# Swapping residues in a minibinder against an alanine racemase domain

The target is an alanine racemase C-terminal domain-containing protein from Pseudoclavibacter.

Target sequence: MRVSAEILAVKDVGAGEGVSYGYSYVTTEATQLALVGVGYAHGVVRRASNTASVLIGGKTRTIVGAISMDQFSVDLLGAEAQPGELATLFGDPAVGEPSILDWQHATGLRAAAIASRMSPRFERSYT

Starting minibinder, the first baseline: SWEEEVEKAPFSEEEREKALRFLRLLEEALGDDEEFKRQAARWVILLAEVGPKGEINGLTFELI

All structures and binding effects here come from computation, not measurement.

## Round 1

Q: Binder A29 touches target L101, Q39 touches target A112, and N57 grazes target V38, A41 and H42. Is A29Y+Q39M+N57L predicted to outperform the baseline?

A: No, it is on par, and the baseline stays. M39 extends to target A115 and S116, and L57 reaches target P120, but the extra packing brings no net benefit.

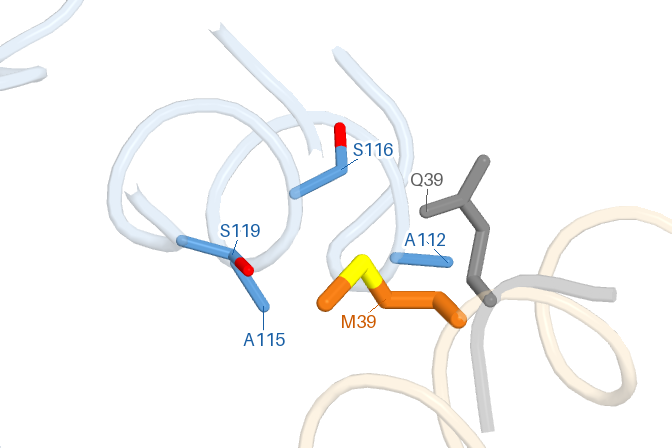
Q39M (old side chain gray, new orange) with target A112, A115, S116 and S119 (blue). The close-ups each come from a single predicted structure, whose polar contacts are dashed; the description keeps to bonds found in a majority of the models.

## Round 2

Q: Binder A41, in helix 3, has no lasting target contact. Should I prioritize A41I?

A: There is no particular reason to; predicted binding is about unchanged. The variant cannot be placed reliably, so contacts offer no explanation.

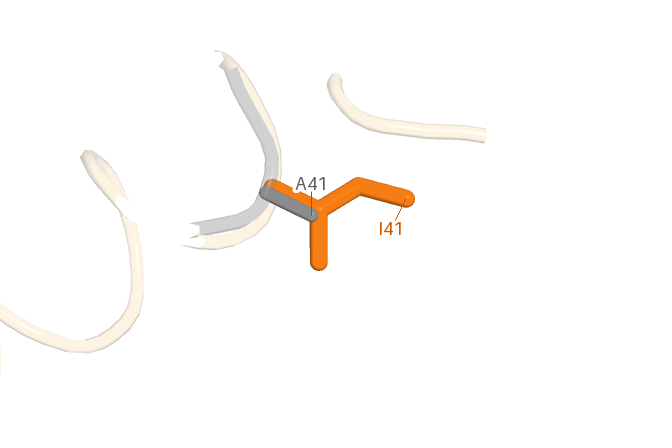
A41I, with no target residue near enough to draw.

## Round 3

Q: Binder loop residue G58 brushes target S4, A5 and V38. Is G58V likely to gain or lose affinity?

A: It is likely to lose affinity. Its binding geometry is uncertain, but the loop may need glycine's small size or backbone freedom.

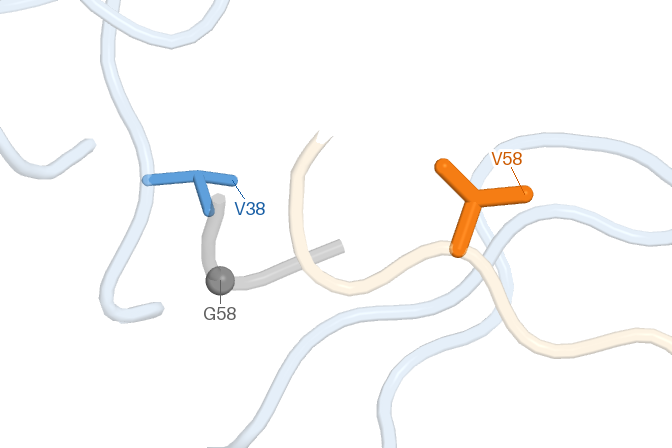
G58V laid onto the earlier pose, with target V38.

## Round 4

Q: Binder L30 touches target A111, I45 has no stable partner, and terminal I64 rests on target M1, R2, G91 and D92. Is L30M+I45Y+I64V expected to beat the baseline?

A: No, it performs similarly. M30 meets target R110 and A112, Y45 remains unengaged, and V64 loses target G91 and D92. Gains and losses may cancel.

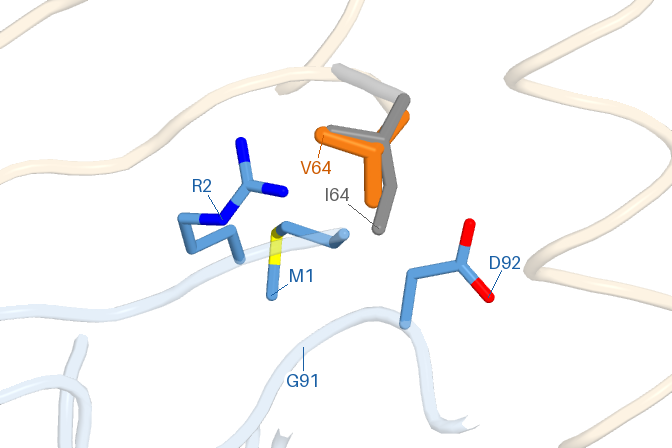
I64V with target M1, R2, G91 and D92.

## Round 5

Q: Binder W43, in helix 3, lies against target M1 and A115, while E15 and A40 lack regular partners. Does E15Q+A40V+W43E deserve priority?

A: No; predicted binding falls, and no dependable pose emerges. Putting a charge against a nonpolar patch is a plausible cause, though W43E is not tested alone.

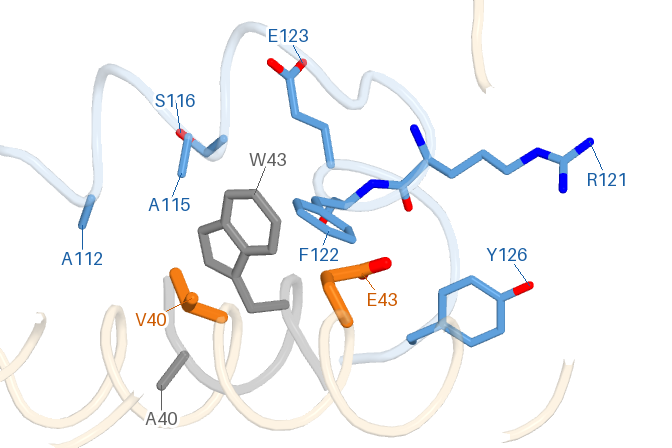
W43E and A40V with target residues including A112, A115, S116 and F122.

## Round 6

Q: Binder F36, in helix 3, has no steady partner. In strand 2, L59 touches target V3, V38 and M118, and F61 touches target M1, V3 and M118. Is F36E+L59Y+F61V likely to gain or lose affinity?

A: It is likely to gain a great deal, and becomes the baseline. The pose shifts, and E36 forms a salt bridge with target R110. Y59 adds packing against target H42 and V44 and a hydrogen bond to the H42 backbone, while V61 keeps only target M1. Binder L25 and L26 also join the interface. Charge pairing and broader packing probably help, but no single swap can take the credit.

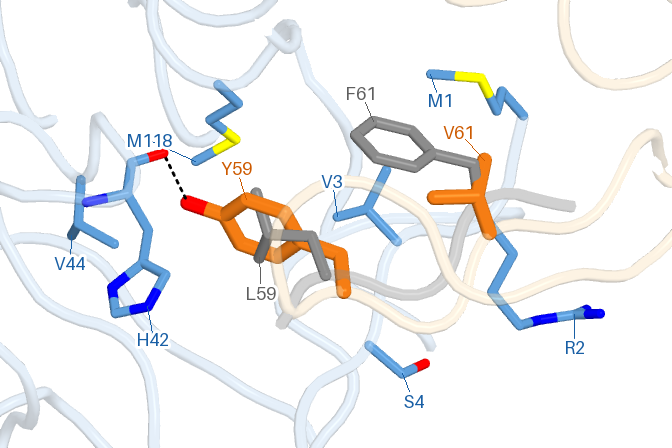
L59Y and F61V with target residues including M1, V3, H42, V44 and M118.

## Round 7

Q: Binder Q39 now touches target S116 and F122; W43 spans target M1, V3, A115 and M118 through P120; Y59 contacts target V3, V38, H42, V44 and M118. Is Q39R+W43L+Y59L predicted to bind better?

A: No, it underperforms badly. R39 loses target F122, L43 loses target V3, A115 and P120, and L59 loses target H42 and V44. The leucines seem too small to cover what the rings cover.

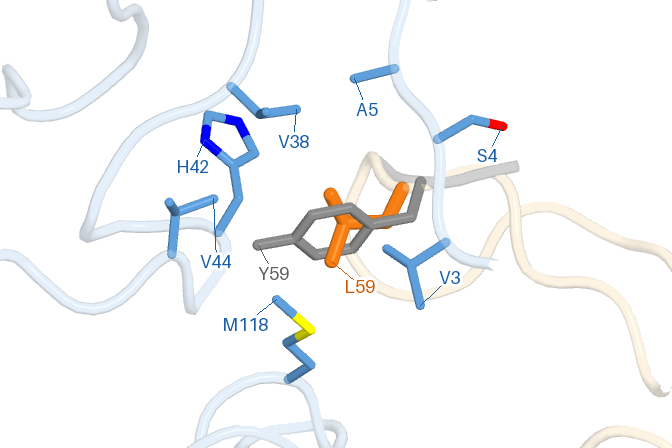
Y59L with target residues including V3, V38, H42, V44 and M118.

## Round 8

Q: Binder Q39, in helix 3, sits against target S116 and F122. Should I prioritize Q39L?

A: No; modelled binding falls. L39 leaves both partners for target R124. Glutamine's polar amide may suit the serine's surroundings better than a branched hydrocarbon does.

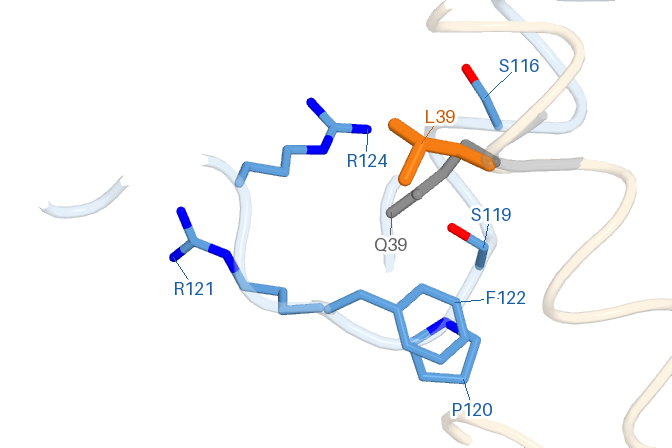
Q39L with target residues including S116, F122 and R124.

## Round 9

Q: Q39R alone replaces the same binder glutamine beside target S116 and F122. Is affinity likely to rise or fall?

A: It is likely to fall. R39 keeps target S116 but loses F122. Leucine also gives up that ring, suggesting that glutamine's particular shape matters as well as its polarity.

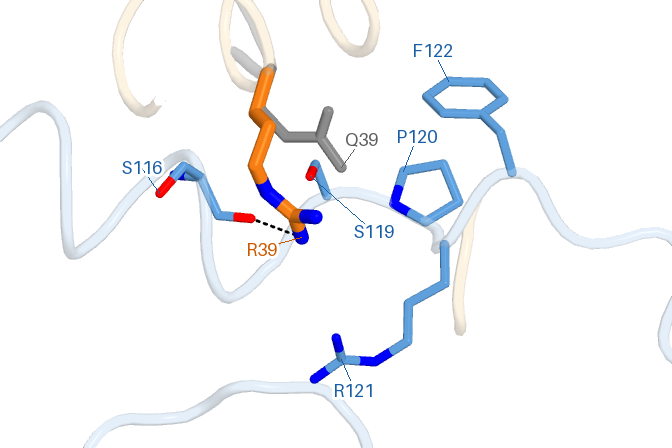
Q39R with target residues including S116, R121 and F122.

## Round 10

Q: Binder I64 nestles against target M1, R2, G91 and D92. Is I64M expected to outperform the baseline?

A: No, it underperforms. M64 keeps the same partners, so contacts do not explain the loss. A more flexible side chain may cost more to hold still.

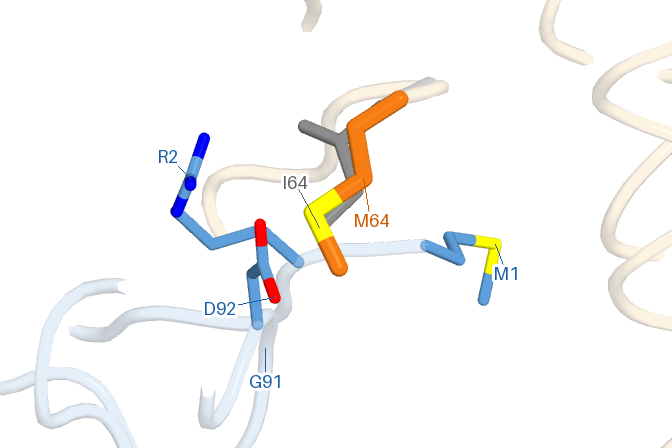
I64M with target M1, R2, G91 and D92.

## Round 11

Q: Binder W43 covers the patch around target M118, T60 pairs with target S4 and touches L86, and V61 meets target M1. Is W43I+T60V+V61F worth prioritizing?

A: No; computed binding falls sharply. I43 moves to target A112, A115 and S116. V60 keeps the backbone hydrogen bond, and F61 regains target V3 and M118. Losing tryptophan's broad face may outweigh that recovery, though the effects are entangled.

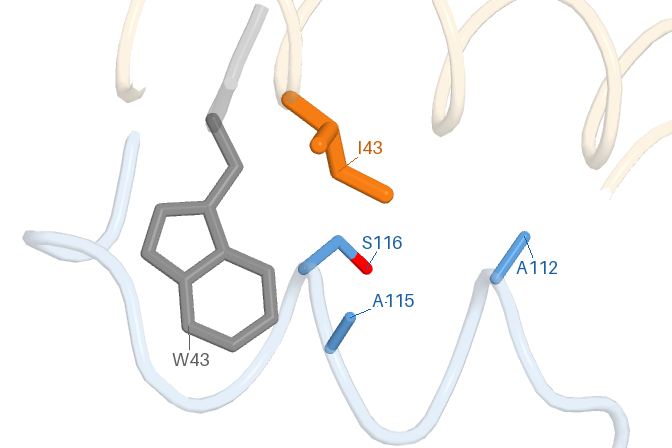
W43I, with the old binder laid onto the new pose, beside target A112, A115 and S116.

## Round 12

Q: Binder R42, in helix 3, leans on target F122. Is R42I likely to gain or lose affinity?

A: A large loss is likely. I42 misses target F122 and only skims R121. Arginine's long chain and flat tip can lie against an aromatic ring, which isoleucine is probably too short to reach.

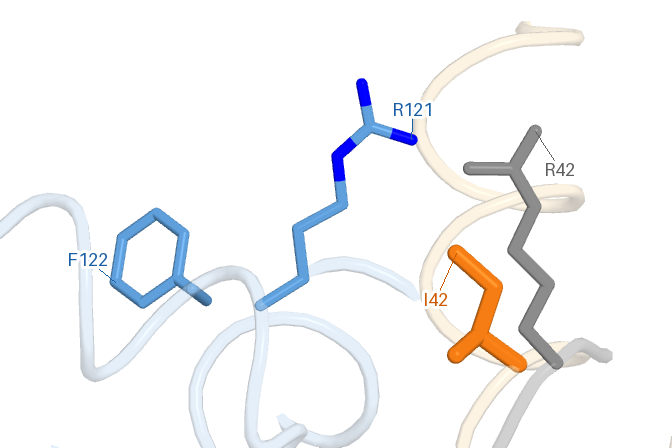
R42I with target R121 and F122.

## Round 13

Q: Binder L30, in the loop after helix 2, touches target R110. Is L30G predicted to outperform the baseline?

A: Yes, and it becomes the new baseline. G30 hardly meets target R110, but neighboring binder A29 gains a backbone hydrogen bond to target Q104. Glycine may let the end of the helix settle more favorably.

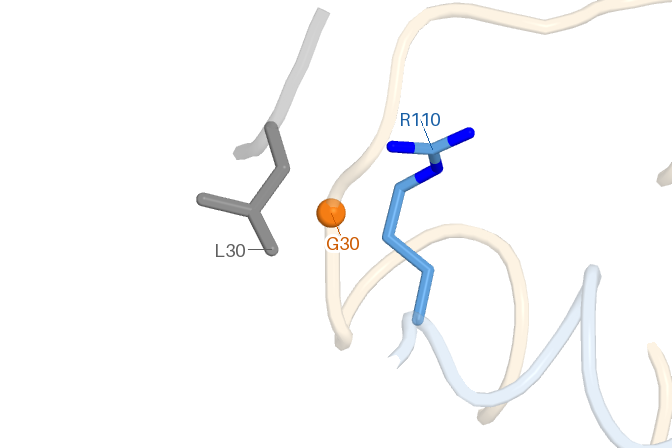
L30G with target R110.

## Round 14

Q: Binder L46 touches target P120 and F122, Y59 fills the site by target H42, and I64 reaches target G91 and D92. Should I prioritize L46Y+Y59R+I64V?

A: No; predicted binding drops steeply. Y46 keeps its partners, R59 loses target V3, H42 and V44, and V64 loses target G91 and D92. Binder R42 also leaves target F122. A charge in the largely nonpolar site at position 59 is one likely contributor.

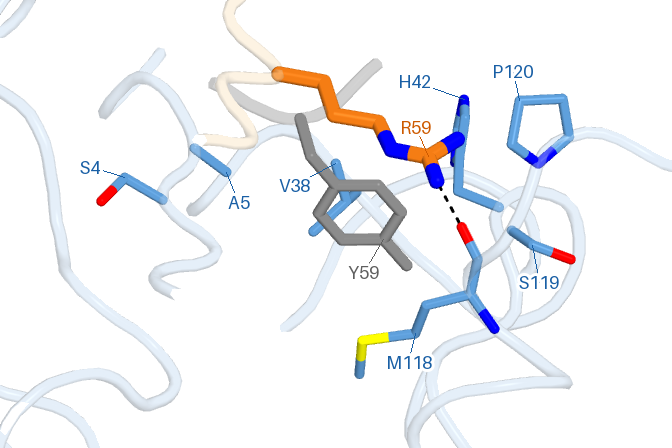
Y59R with target residues including V38, H42 and M118.

## Round 15

Q: Binder V44, in helix 3, contacts target M1. Is V44L likely to strengthen or weaken binding?

A: It is likely to weaken it. L44 still touches target M1, but binder V61 no longer does. The larger side chain may crowd this shared site.

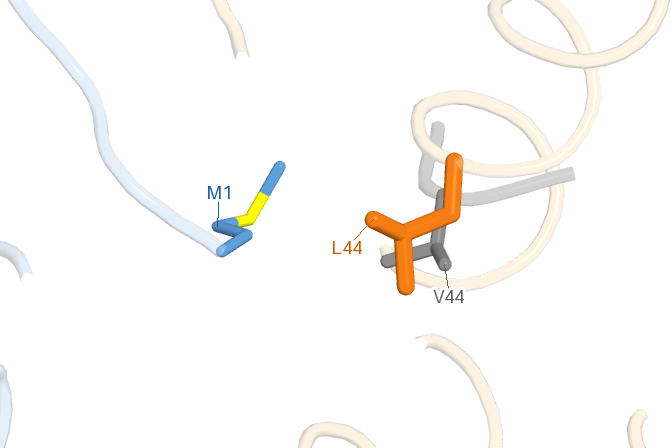
Binder V44L with target M1.

## Round 16

Q: Binder Y59 lies among target V3, V38, H42, V44 and M118 and hydrogen-bonds to the H42 backbone. Is Y59F expected to beat the baseline?

A: No, it is on par, and tyrosine stays. F59 keeps the packing without the hydrogen bond. The ring therefore seems more important than the hydroxyl, although a new salt bridge from binder E36 to target R117 could compensate.

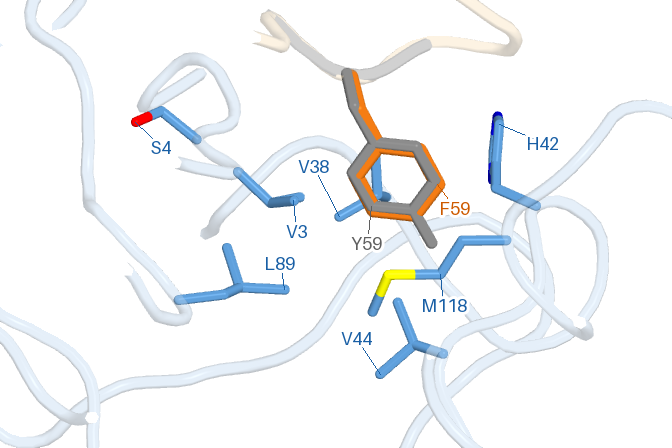
Y59F with target residues including V3, V38, H42, V44 and M118.

## Round 17

Q: Binder F22 touches target M1, F90 and I100; R42 touches target F122; loop residue N57 hydrogen-bonds to the backbone of target H42 and M118. Does F22Y+R42M+N57Q merit priority?

A: No; modelled binding falls greatly, and its placement is unreliable. A hydroxyl in a nonpolar site, the missing arginine or an overlong amide could each contribute.

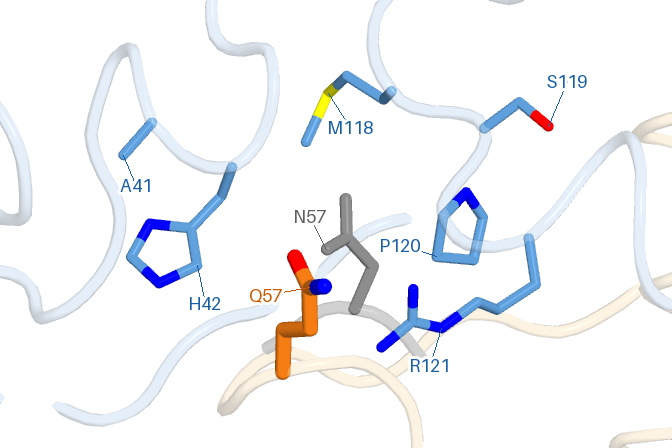
N57Q with target residues including H42, M118 and P120.

## Round 18

Q: Binder L25 rests on target L101, G31 grazes target R110, and N57 bridges target H42 and M118. Is L25H+G31L+N57Y likely to gain or lose affinity?

A: It is likely to lose heavily. With no trustworthy pose, the cause is open: weaker nonpolar packing, a stiffer loop and lost hydrogen bonds are all possible.

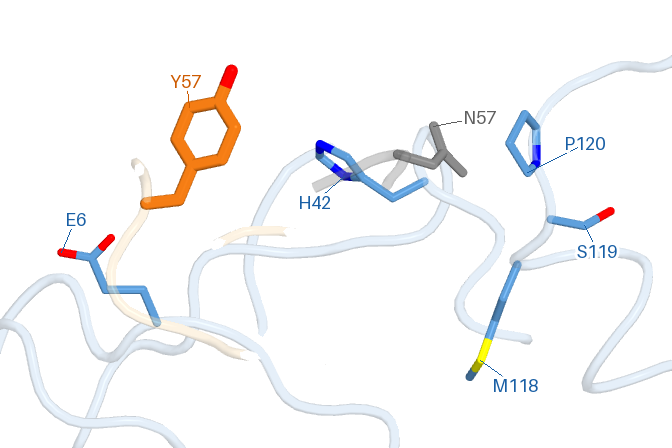
N57Y laid onto the earlier pose, with target residues including H42, M118 and P120.

## Round 19

Q: Binder W43 spans target M1, V3, A115 and M118 through P120. Is W43I alone predicted to outperform the baseline?

A: No, it underperforms. I43 retains only target M1, M118 and S119, and binder V44 and L46 lose target M1 and F122, respectively. Tryptophan probably both fills this patch and positions its neighbors.

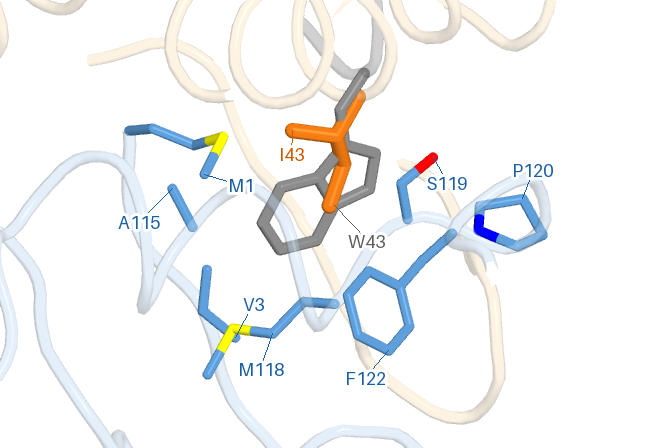
W43I with target residues including M1, V3, A115, M118 and P120.

## What the predictions favor

The best design carries L30G+F36E+L59Y+F61V and is predicted to bind far better than the start.

Final sequence: SWEEEVEKAPFSEEEREKALRFLRLLEEAGGDDEEEKRQAARWVILLAEVGPKGEINGYTVELI

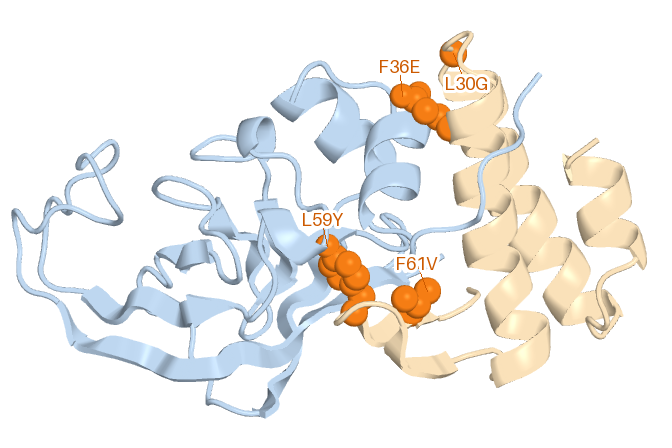
The final complex, with the target pale blue, the binder pale orange and side chains that differ from the start as orange spheres.

The predictions favor broad aromatic coverage around target V3 and M118, with tryptophan at binder position 43 and tyrosine or phenylalanine at 59. Binder F22, V44, V61 and I64 surround target M1, while binder L25 and L26 cover the helical surface around target L101 and A111. Beside target F122, the preferred binder residues are glutamine at 39 and arginine at 42.

Polar contacts frame this packing. Binder T60 and E62 pair backbone to backbone with target S4 and R2, and binder E36 and E62 form salt bridges with target R110 and R2. Binder N57 bonds to the target backbone, and glycine at binder position 30 appears to help A29 reach target Q104.

On the binder, the predictions argue against shrinking W43, shortening R42, putting leucine or arginine at 39, enlarging V44 or G58, and using methionine at 64. Charges at 43 or 59 and larger residues at 57 also look unfavorable, although that evidence comes only from combined swaps.